The target was a nuclear transport factor 2 family protein from Agrococcus.

Target sequence: MASTARDLRPDLPEPIERALSAMRDHDWAALAEVVHPDVVWHLMGSPGFSMRGRESYLWRVRLGGMGCRKPGTVLRAQETFNGRHILELEDAAGARVLDIIRLEHDLIREEWEMVLEGPRQQSIADAAR

Starting minibinder sequence: MRRELSEEERRELFKEFMRAFRRKARRYRRLKRAGASEEVLEAVLRSMGRLFSAFMASGGYSYNFGEEFAEQFKEIFEILDAA

Backbone model:
Amino acid sequence: MASTARDLRPDLPEPIERALSAMRDHDWAALAEVVHPDVVWHLMGSPGFSMRGRESYLWRVRLGGMGCRKPGTVLRAQETFNGRHILELEDAAGARVLDIIRLEHDLIREEWEMVLEGPRQQSIADAAR
Amino acid sequence: MRRELSEEERRELFKEFMRAFRRKARRYRRLKRAGASEEVLEAVLRSMGRLFSAFMASGGYSYNFGEEFAEQFKEIFEILDAA
């Protein structure tokens, strides 16, 4: 659905607001403009894994967004004492995730994602078909 | 997830996920090269997204080999880019 500028969160840096708007609008070119070419994305776990590079980041975000029926929402946002930005997000499938973003020169340079509560009721076997 | 998965269970979930994920990426490439409509191509990408979300929810992502996982994801994204 349409987004508007009045949905901007005043406690979020402009690059993050632009990234969220781009994701909502499926504007992948706009998203690329706020992502560092050498971005690193971490899926936190025990152990987790990491991927490097803007193209991988964009595909990861695109596929994640296309798996939801509706765009997610920002439930909470804050900045840490070391300058990282913590977002708590809830997607349309009911998953809750924690995203920690580090910016460098107004670009998303590093992102850590932790799944707080998984989406409801779809198994890998069902989704694999 | 209701119970803690063993490392073996997580490894098998990752293998199942990755086989299916790669299969869908190859289907996307095949359809795009054959001139399939944007609606058909988007349906494949949505199917990949649902599979990725299911994997994230399963707990399987917490069991990985680091470099091996990253390499397999990179290969799949290259398939999508080559289409």

All structures and shifts in binding described here were predicted by computation, and none was observed experimentally.

## Design 1: positions 52 and 61

Methionine in place of the binder's Phe52 and phenylalanine in place of Tyr61 left predicted affinity essentially unchanged. Position 52, in the second helix, traded the target's Arg60 for Leu63, a natural partner for a flexible, nonpolar side chain. Loop position 61 rested against the target's Leu43 with or without its hydroxyl. The starting sequence remained the working design.

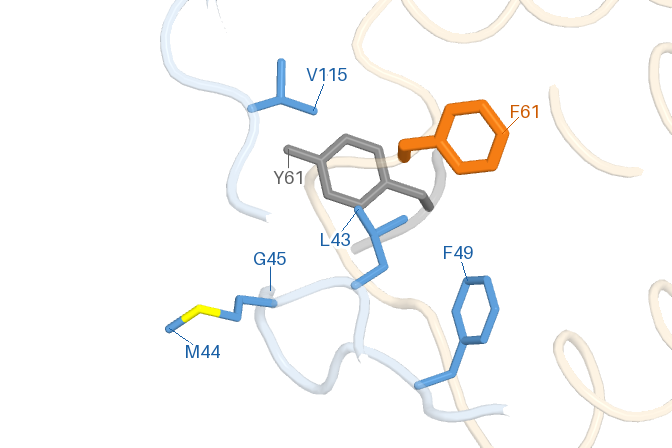
Phenylalanine (orange, new) in place of the binder's Tyr61 (gray, old), near the target's Leu43, Phe49 and Val115 (blue). These views use one predicted model apiece and draw its polar contacts as dashes; the discussion ignores those that don't recur across predictions.

## Design 2: positions 52, 57 and 69

Methionine in place of Phe52, threonine in place of Ala57 and alanine in place of Phe69 made a better predicted binder, which became the working design. Met52 again moved to the target's Leu63. Nearby, Thr57 only grazed target residues Arg120 to Gln122, whereas alanine had sat against Pro119. In the third helix, position 69 lost its contact with the target's Phe49. These contacts offered no clear explanation for the gain.

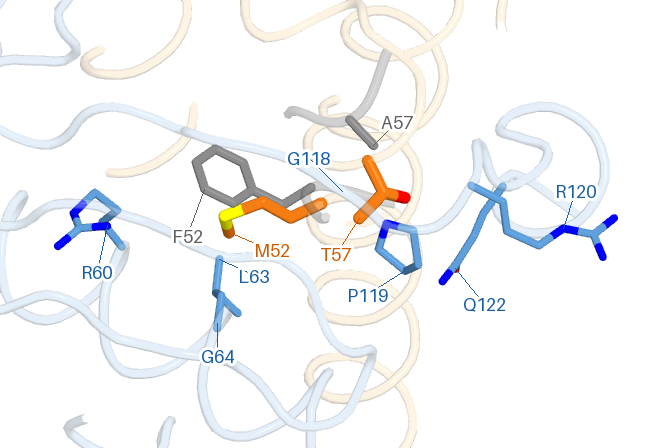
Threonine in place of Ala57 and methionine in place of Phe52, with the target's Arg60, Leu63, Pro119 and Gln122.

## Design 3: positions 64 and 70

Predicted affinity held steady with methionine in place of Asn64 and glutamate in place of Ala70, and neither was kept. Glu70, in the third helix, reached the target strand from Ser50 to Arg52, forming a salt bridge and a backbone hydrogen bond with Arg52. In the loop, Met64 met the target's Phe49 but gave up asparagine's hydrogen bond to the target's Ser46 backbone. A gain and a loss may have cancelled.

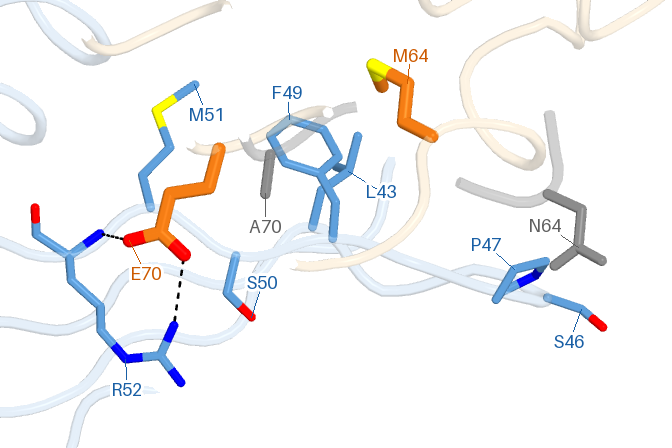
Glutamate in place of Ala70 and methionine in place of Asn64, beside the target's Ser46, Phe49 and Arg52.

## Design 4: positions 77 and 81

With histidine in place of Phe77 and tyrosine in place of Asp81, predicted affinity decreased sharply. No reliable binding arrangement emerged, and the design was dropped. In the third helix, Phe77 had nestled among the target's Met51, Ser56, Trp59 and Arg60, while Asp81 had hydrogen-bonded to Trp59. A smaller, polar ring may have suited that largely greasy site poorly, though the tyrosine could also have been responsible.

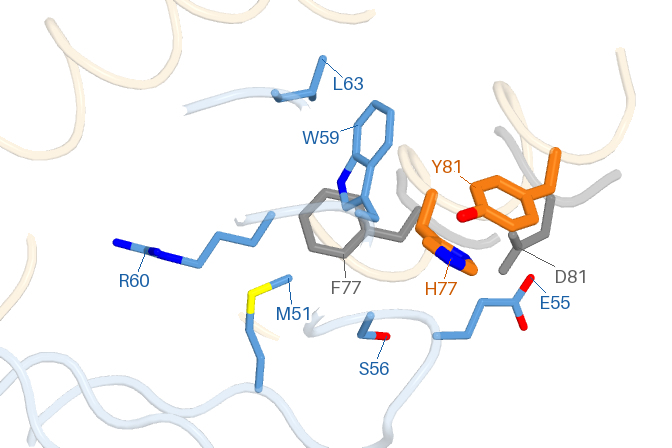
Histidine in place of Phe77 and tyrosine in place of Asp81, with the target's Met51, Ser56, Trp59 and Arg60.

## Design 5: positions 58 and 73

Isoleucine in place of Ser58 and serine in place of Phe73 gave a much poorer predicted binder, which was discarded. Its position on the target was uncertain. Ser58, in the loop, had only brushed the target's Ile124, but Phe73 in the third helix had covered the target's Phe49 and Met51. Leaving that hydrophobic patch to a small, polar serine seemed the likelier cause.

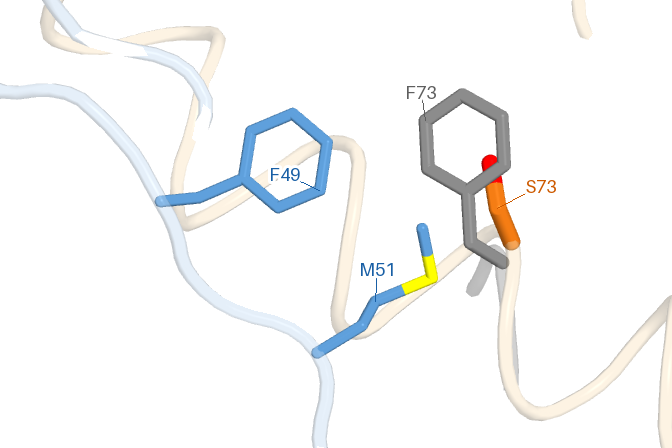
Serine in place of Phe73, overlaid on the earlier design's pose, by the target's Phe49 and Met51.

## Design 6: positions 56 and 70

Leucine in place of Met56 and valine in place of Ala70 were expected to reduce affinity and were not retained. Position 56, in the second helix, went from a faint contact with the target's Glu113 to nothing stable. Valine lay against the target's Phe49, as alanine had. The contacts said little about the decline, although valine's branched side chain is generally less comfortable in a helix.

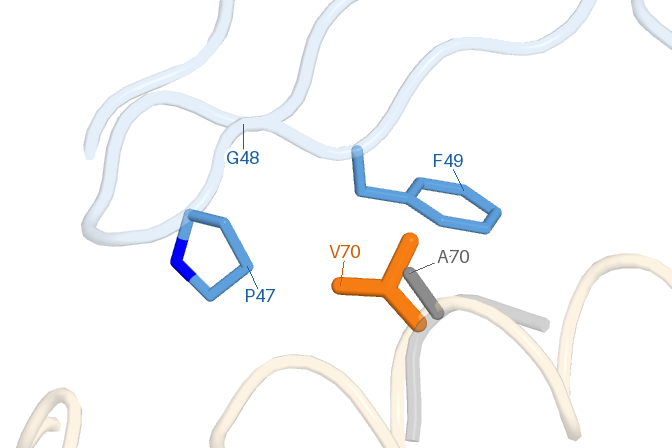
Valine in place of Ala70, with the old binder overlaid on the new pose, near the target's Pro47, Gly48 and Phe49.

## Design 7: positions 53 and 70

Predicted affinity increased with asparagine in place of Ser53 and glutamate in place of Ala70, making this the working design. Serine, in the second helix, had hardly reached the target's Gln122, whereas asparagine hydrogen-bonded to the backbone of the target's Gly64. Glycine has no side chain to shield its backbone, so it suits such a partner. Glu70 again paired with the target's Arg52, this time with the binder's Asn64 retained. Either polar interaction could have contributed.

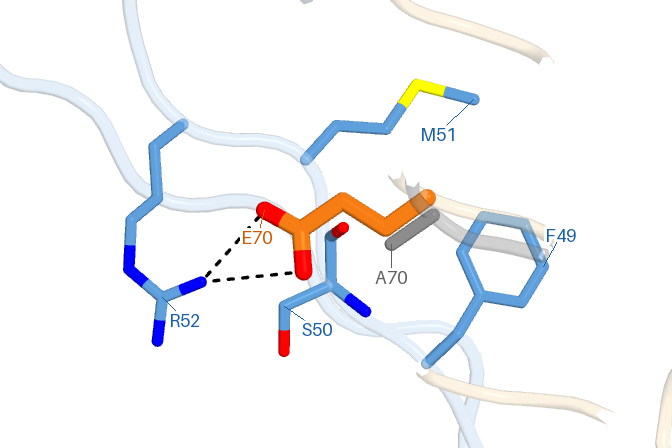
Glutamate in place of Ala70, facing the target's Phe49, Ser50, Met51 and Arg52.

## Design 8: positions 53 and 81

A poorer predicted binder resulted from methionine in place of Asn53 and serine in place of Asp81, so the working design stood. Methionine could not replace the hydrogen bond to the target's Gly64 and found no lasting partner. Ser81 kept a hydrogen bond to the target's Trp59 and added one to Glu55, although it no longer packed against the tryptophan. The missing asparagine was a plausible cause.

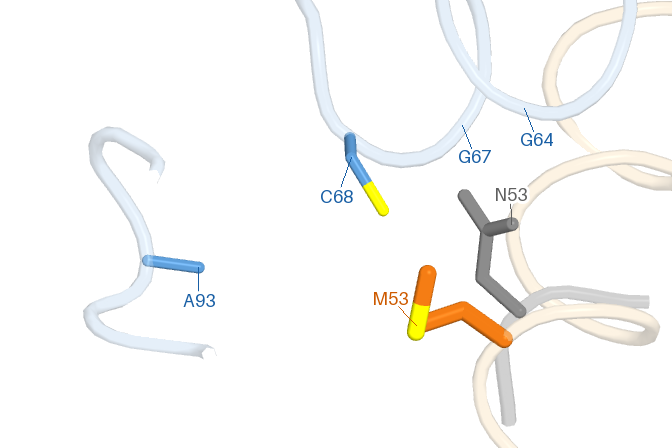
Methionine in place of Asn53, near the target's Gly64, Gly67 and Cys68.

## Design 9: positions 51, 55 and 77

Methionine in place of Leu51, with leucine in place of both Phe55 and Phe77, was expected to reduce affinity greatly. None was carried forward. In the second helix, position 51 lost the target's Ala127, and position 55 almost let go of Ile124. Leu77 still touched the target's Ser56 and Trp59 but no longer reached Met51 or Arg60. As in design 4, the site may have needed phenylalanine's broad, nonpolar ring.

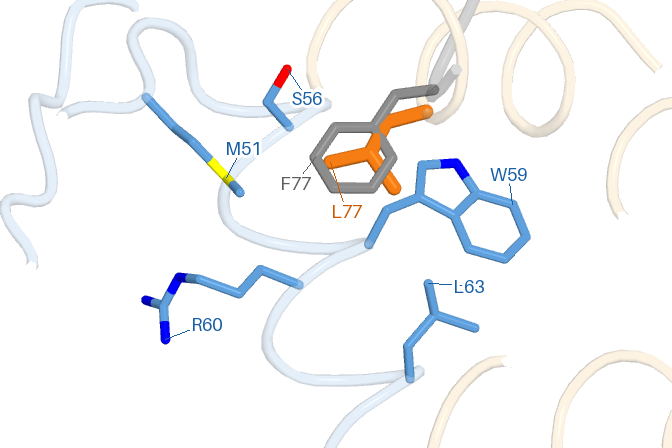
Leucine in place of Phe77, among the target's Met51, Ser56, Trp59 and Arg60.

## Design 10: positions 46 and 73

Predicted affinity decreased steeply with lysine in place of Arg46 and aspartate in place of Phe73. The design had no dependable pose and was set aside. Arg46, in the second helix, had leaned on the target's Met66, and lysine preserved its charge. Aspartate was the more drastic change, since burying a charge against the target's Phe49 and Met51 would probably be costly.

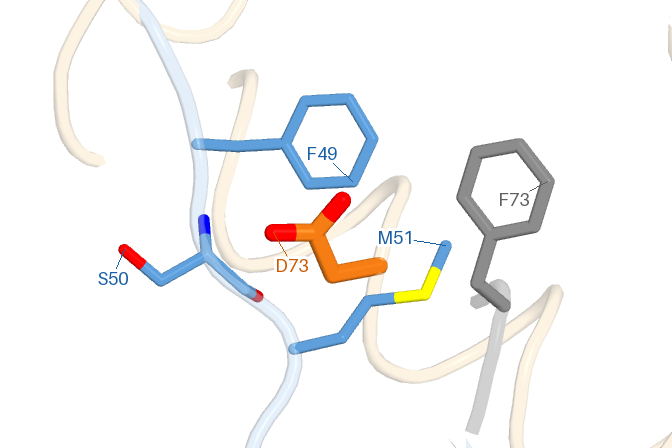
Aspartate in place of Phe73, overlaid on the earlier design's pose, next to the target's Phe49, Ser50 and Met51.

## Design 11: positions 20, 70 and 73

Tyrosine in place of Ala20, methionine in place of Glu70 and tyrosine in place of Phe73 decreased predicted affinity and were not adopted. Tyr73 preserved the contacts with the target's Phe49 and Met51, but Met70 forfeited the salt bridge to the target's Arg52. In the first helix, Tyr20 added contact with the target's Ile124, while the binder's Arg23 and Lys24 lost backbone hydrogen bonds to the target's Ala128 and Arg129. The polar losses may have outweighed the extra packing.

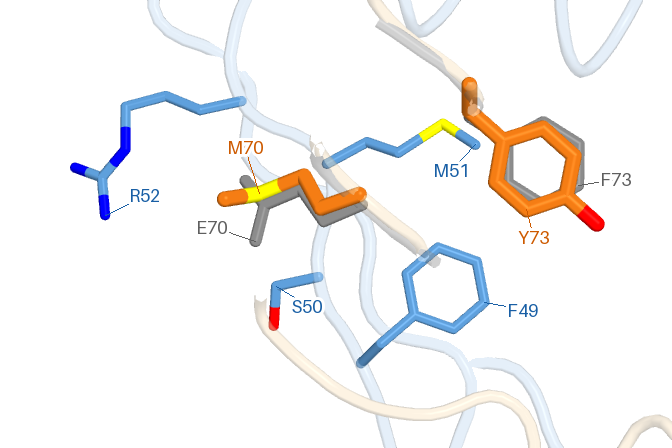
Methionine in place of Glu70 and tyrosine in place of Phe73, along the target's Phe49 to Arg52.

## Design 12: positions 46 and 63

Methionine in place of Arg46 and lysine in place of Tyr63 made little difference to predicted affinity, and the working design stayed. Position 46 parted from the target's Met66, while loop position 63 only skimmed the target with either side chain. Arg46 thus appeared dispensable, strengthening the case that the change at position 73 drove the decline in design 10.

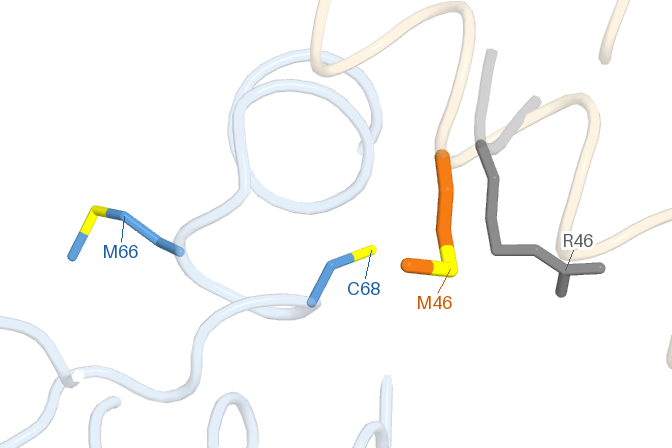
Methionine in place of Arg46, near the target's Met66 and Cys68.

## Design 13: positions 51 and 55

With tyrosine in place of Leu51 and methionine in place of Phe55, the design was an equally good predicted binder and was not taken up. Tyr51 scarcely met the target's Ala128, Met55 lost Ile124, and the binder's first helix also shed contacts there. This end of the target seemed forgiving, which pointed to position 77 as the main problem in design 9.

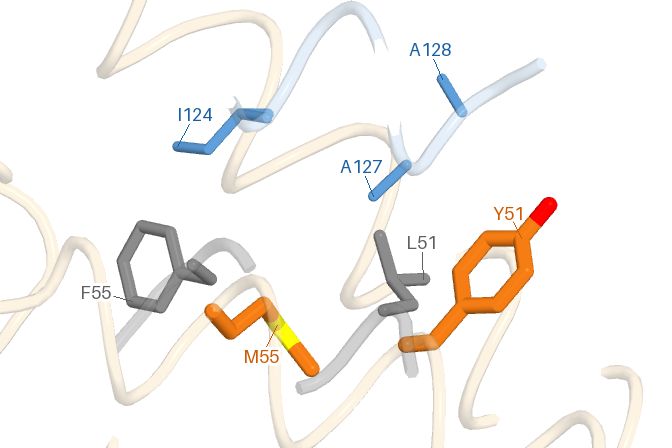
Tyrosine in place of Leu51 and methionine in place of Phe55, opposite the target's Ile124, Ala127 and Ala128.

## Design 14: positions 62, 70 and 80

Aspartate in place of Ser62, lysine in place of Glu70 and phenylalanine in place of Leu80 produced a far poorer predicted binder. It could not be placed on the target with confidence and was dropped. Lysine would have turned the attraction to the target's Arg52 into repulsion. However, a bulkier residue at position 80, against the target's Trp59, or a new charge at loop position 62 could also have interfered.

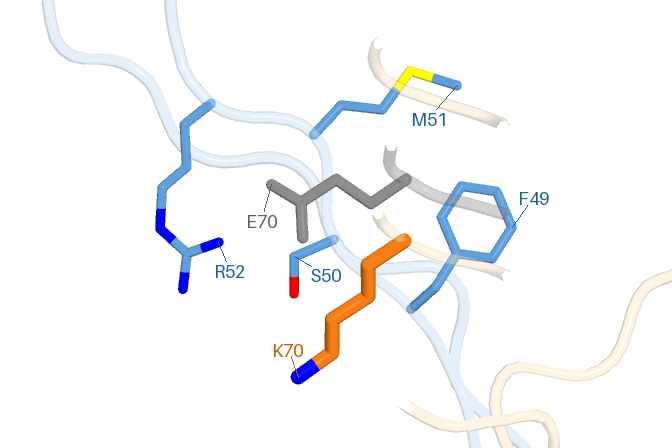
Lysine in place of Glu70, overlaid on the earlier design's pose, near the target's Ser50, Met51 and Arg52.

## Design 15: positions 13 and 56

Glutamate in place of Leu13 and phenylalanine in place of Met56 were expected to enhance affinity, and both entered the working design. Position 13, in the first helix, kept its contact with the target's Ile124. Met56 had by then been touching the target's Trp41 and Leu43, and phenylalanine extended that reach to Phe49 and Arg60. The ring probably filled this partly aromatic site more fully than methionine or the leucine of design 6, although it was never tested alone.

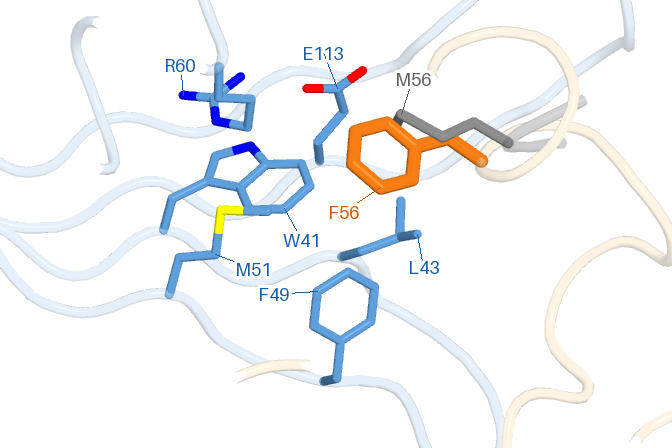
Phenylalanine in place of Met56, among the target's Trp41, Leu43, Phe49 and Arg60.

## Design 16: positions 52 and 53

Valine in place of Met52 and tyrosine in place of Asn53 caused a large decrease in predicted affinity. No convincing complex formed, and both were discarded. Valine may have been too short to reach the target's Arg60 and Leu63 as methionine had. Tyrosine replaced the small amide that had bonded to the target's Gly64, echoing the loss in design 8.

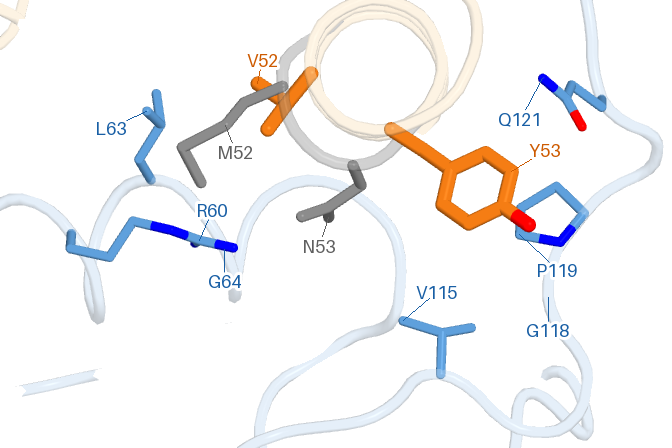
Tyrosine in place of Asn53 and valine in place of Met52, with the target's Arg60, Leu63 and Gly64.

## Design 17: positions 18 and 26

Predicted affinity barely moved with phenylalanine in place of Met18 and leucine in place of Arg26. Neither first-helix position had a stable target contact before or after, which probably explained the indifference. The working design was unchanged.

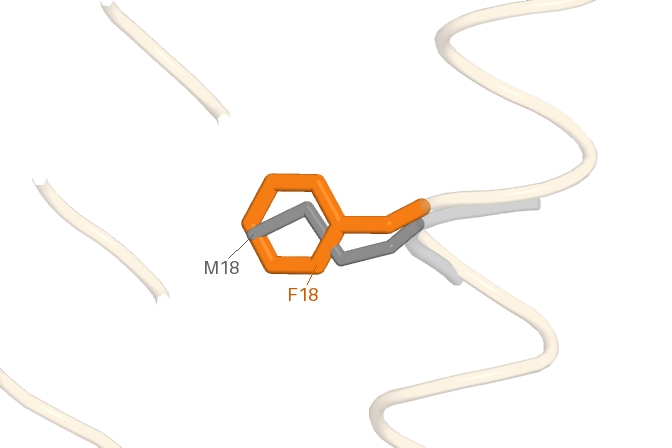
Phenylalanine in place of Met18, with no target residue close enough to show.

## Design 18: positions 10, 16 and 61

Lysine in place of Arg10, leucine in place of Glu16 and phenylalanine in place of Tyr61 had no appreciable effect on predicted affinity and were not kept. In the first helix, position 10 stayed clear of the target, while Leu16 gained its Ile124 and Ala125. Phe61 spread from the target's Gly45 to Leu43, Met44 and Val115. More contact did not amount to a better prediction.

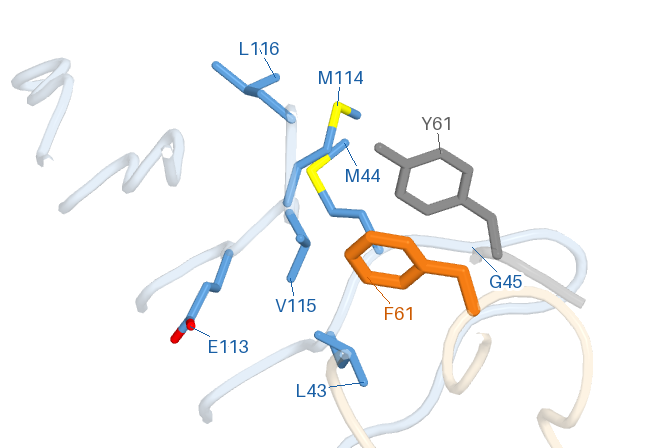
Phenylalanine in place of Tyr61, beside the target's Leu43, Met44, Gly45 and Val115.

## What the predictions favored

Design 15 was the best overall, a far better predicted binder than the start, with a confidently modelled interface. It carried Glu13, Met52, Asn53, Phe56, Thr57, Ala69 and Glu70.

Final sequence: MRRELSEEERREEFKEFMRAFRRKARRYRRLKRAGASEEVLEAVLRSMGRLMNAFFTSGGYSYNFGEEAEEQFKEIFEILDAA

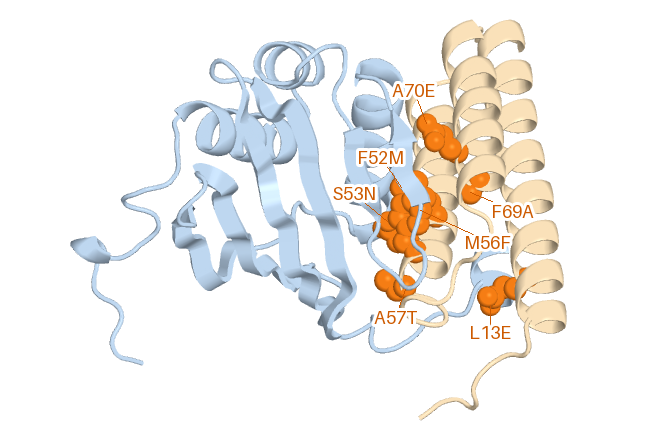
The whole final complex, with the target pale blue, the binder pale orange and the changed side chains as orange spheres.

Because changes always came in groups, each position's role remained an inference. The predictions favored a core of binder phenylalanines: Phe73 over the target's Phe49 and Met51, Phe77 by Met51 and Trp59, and Phe56 against Trp41, Leu43 and Phe49. A long, nonpolar methionine at binder position 52 suited the target's Leu63. Around this core, they favored well-placed polar groups, with the binder's Asn53 bonding to the target's Gly64 backbone and Glu70 pairing with the target's Arg52.

Binder positions 46, 51, 55, 61 and 63 appeared more tolerant, and extra packing on the target's helix around Ile124 brought no evident benefit. The predictions argued against smaller or polar side chains at binder positions 73 and 77, bulky replacements for Asn53, and a positive charge at position 70.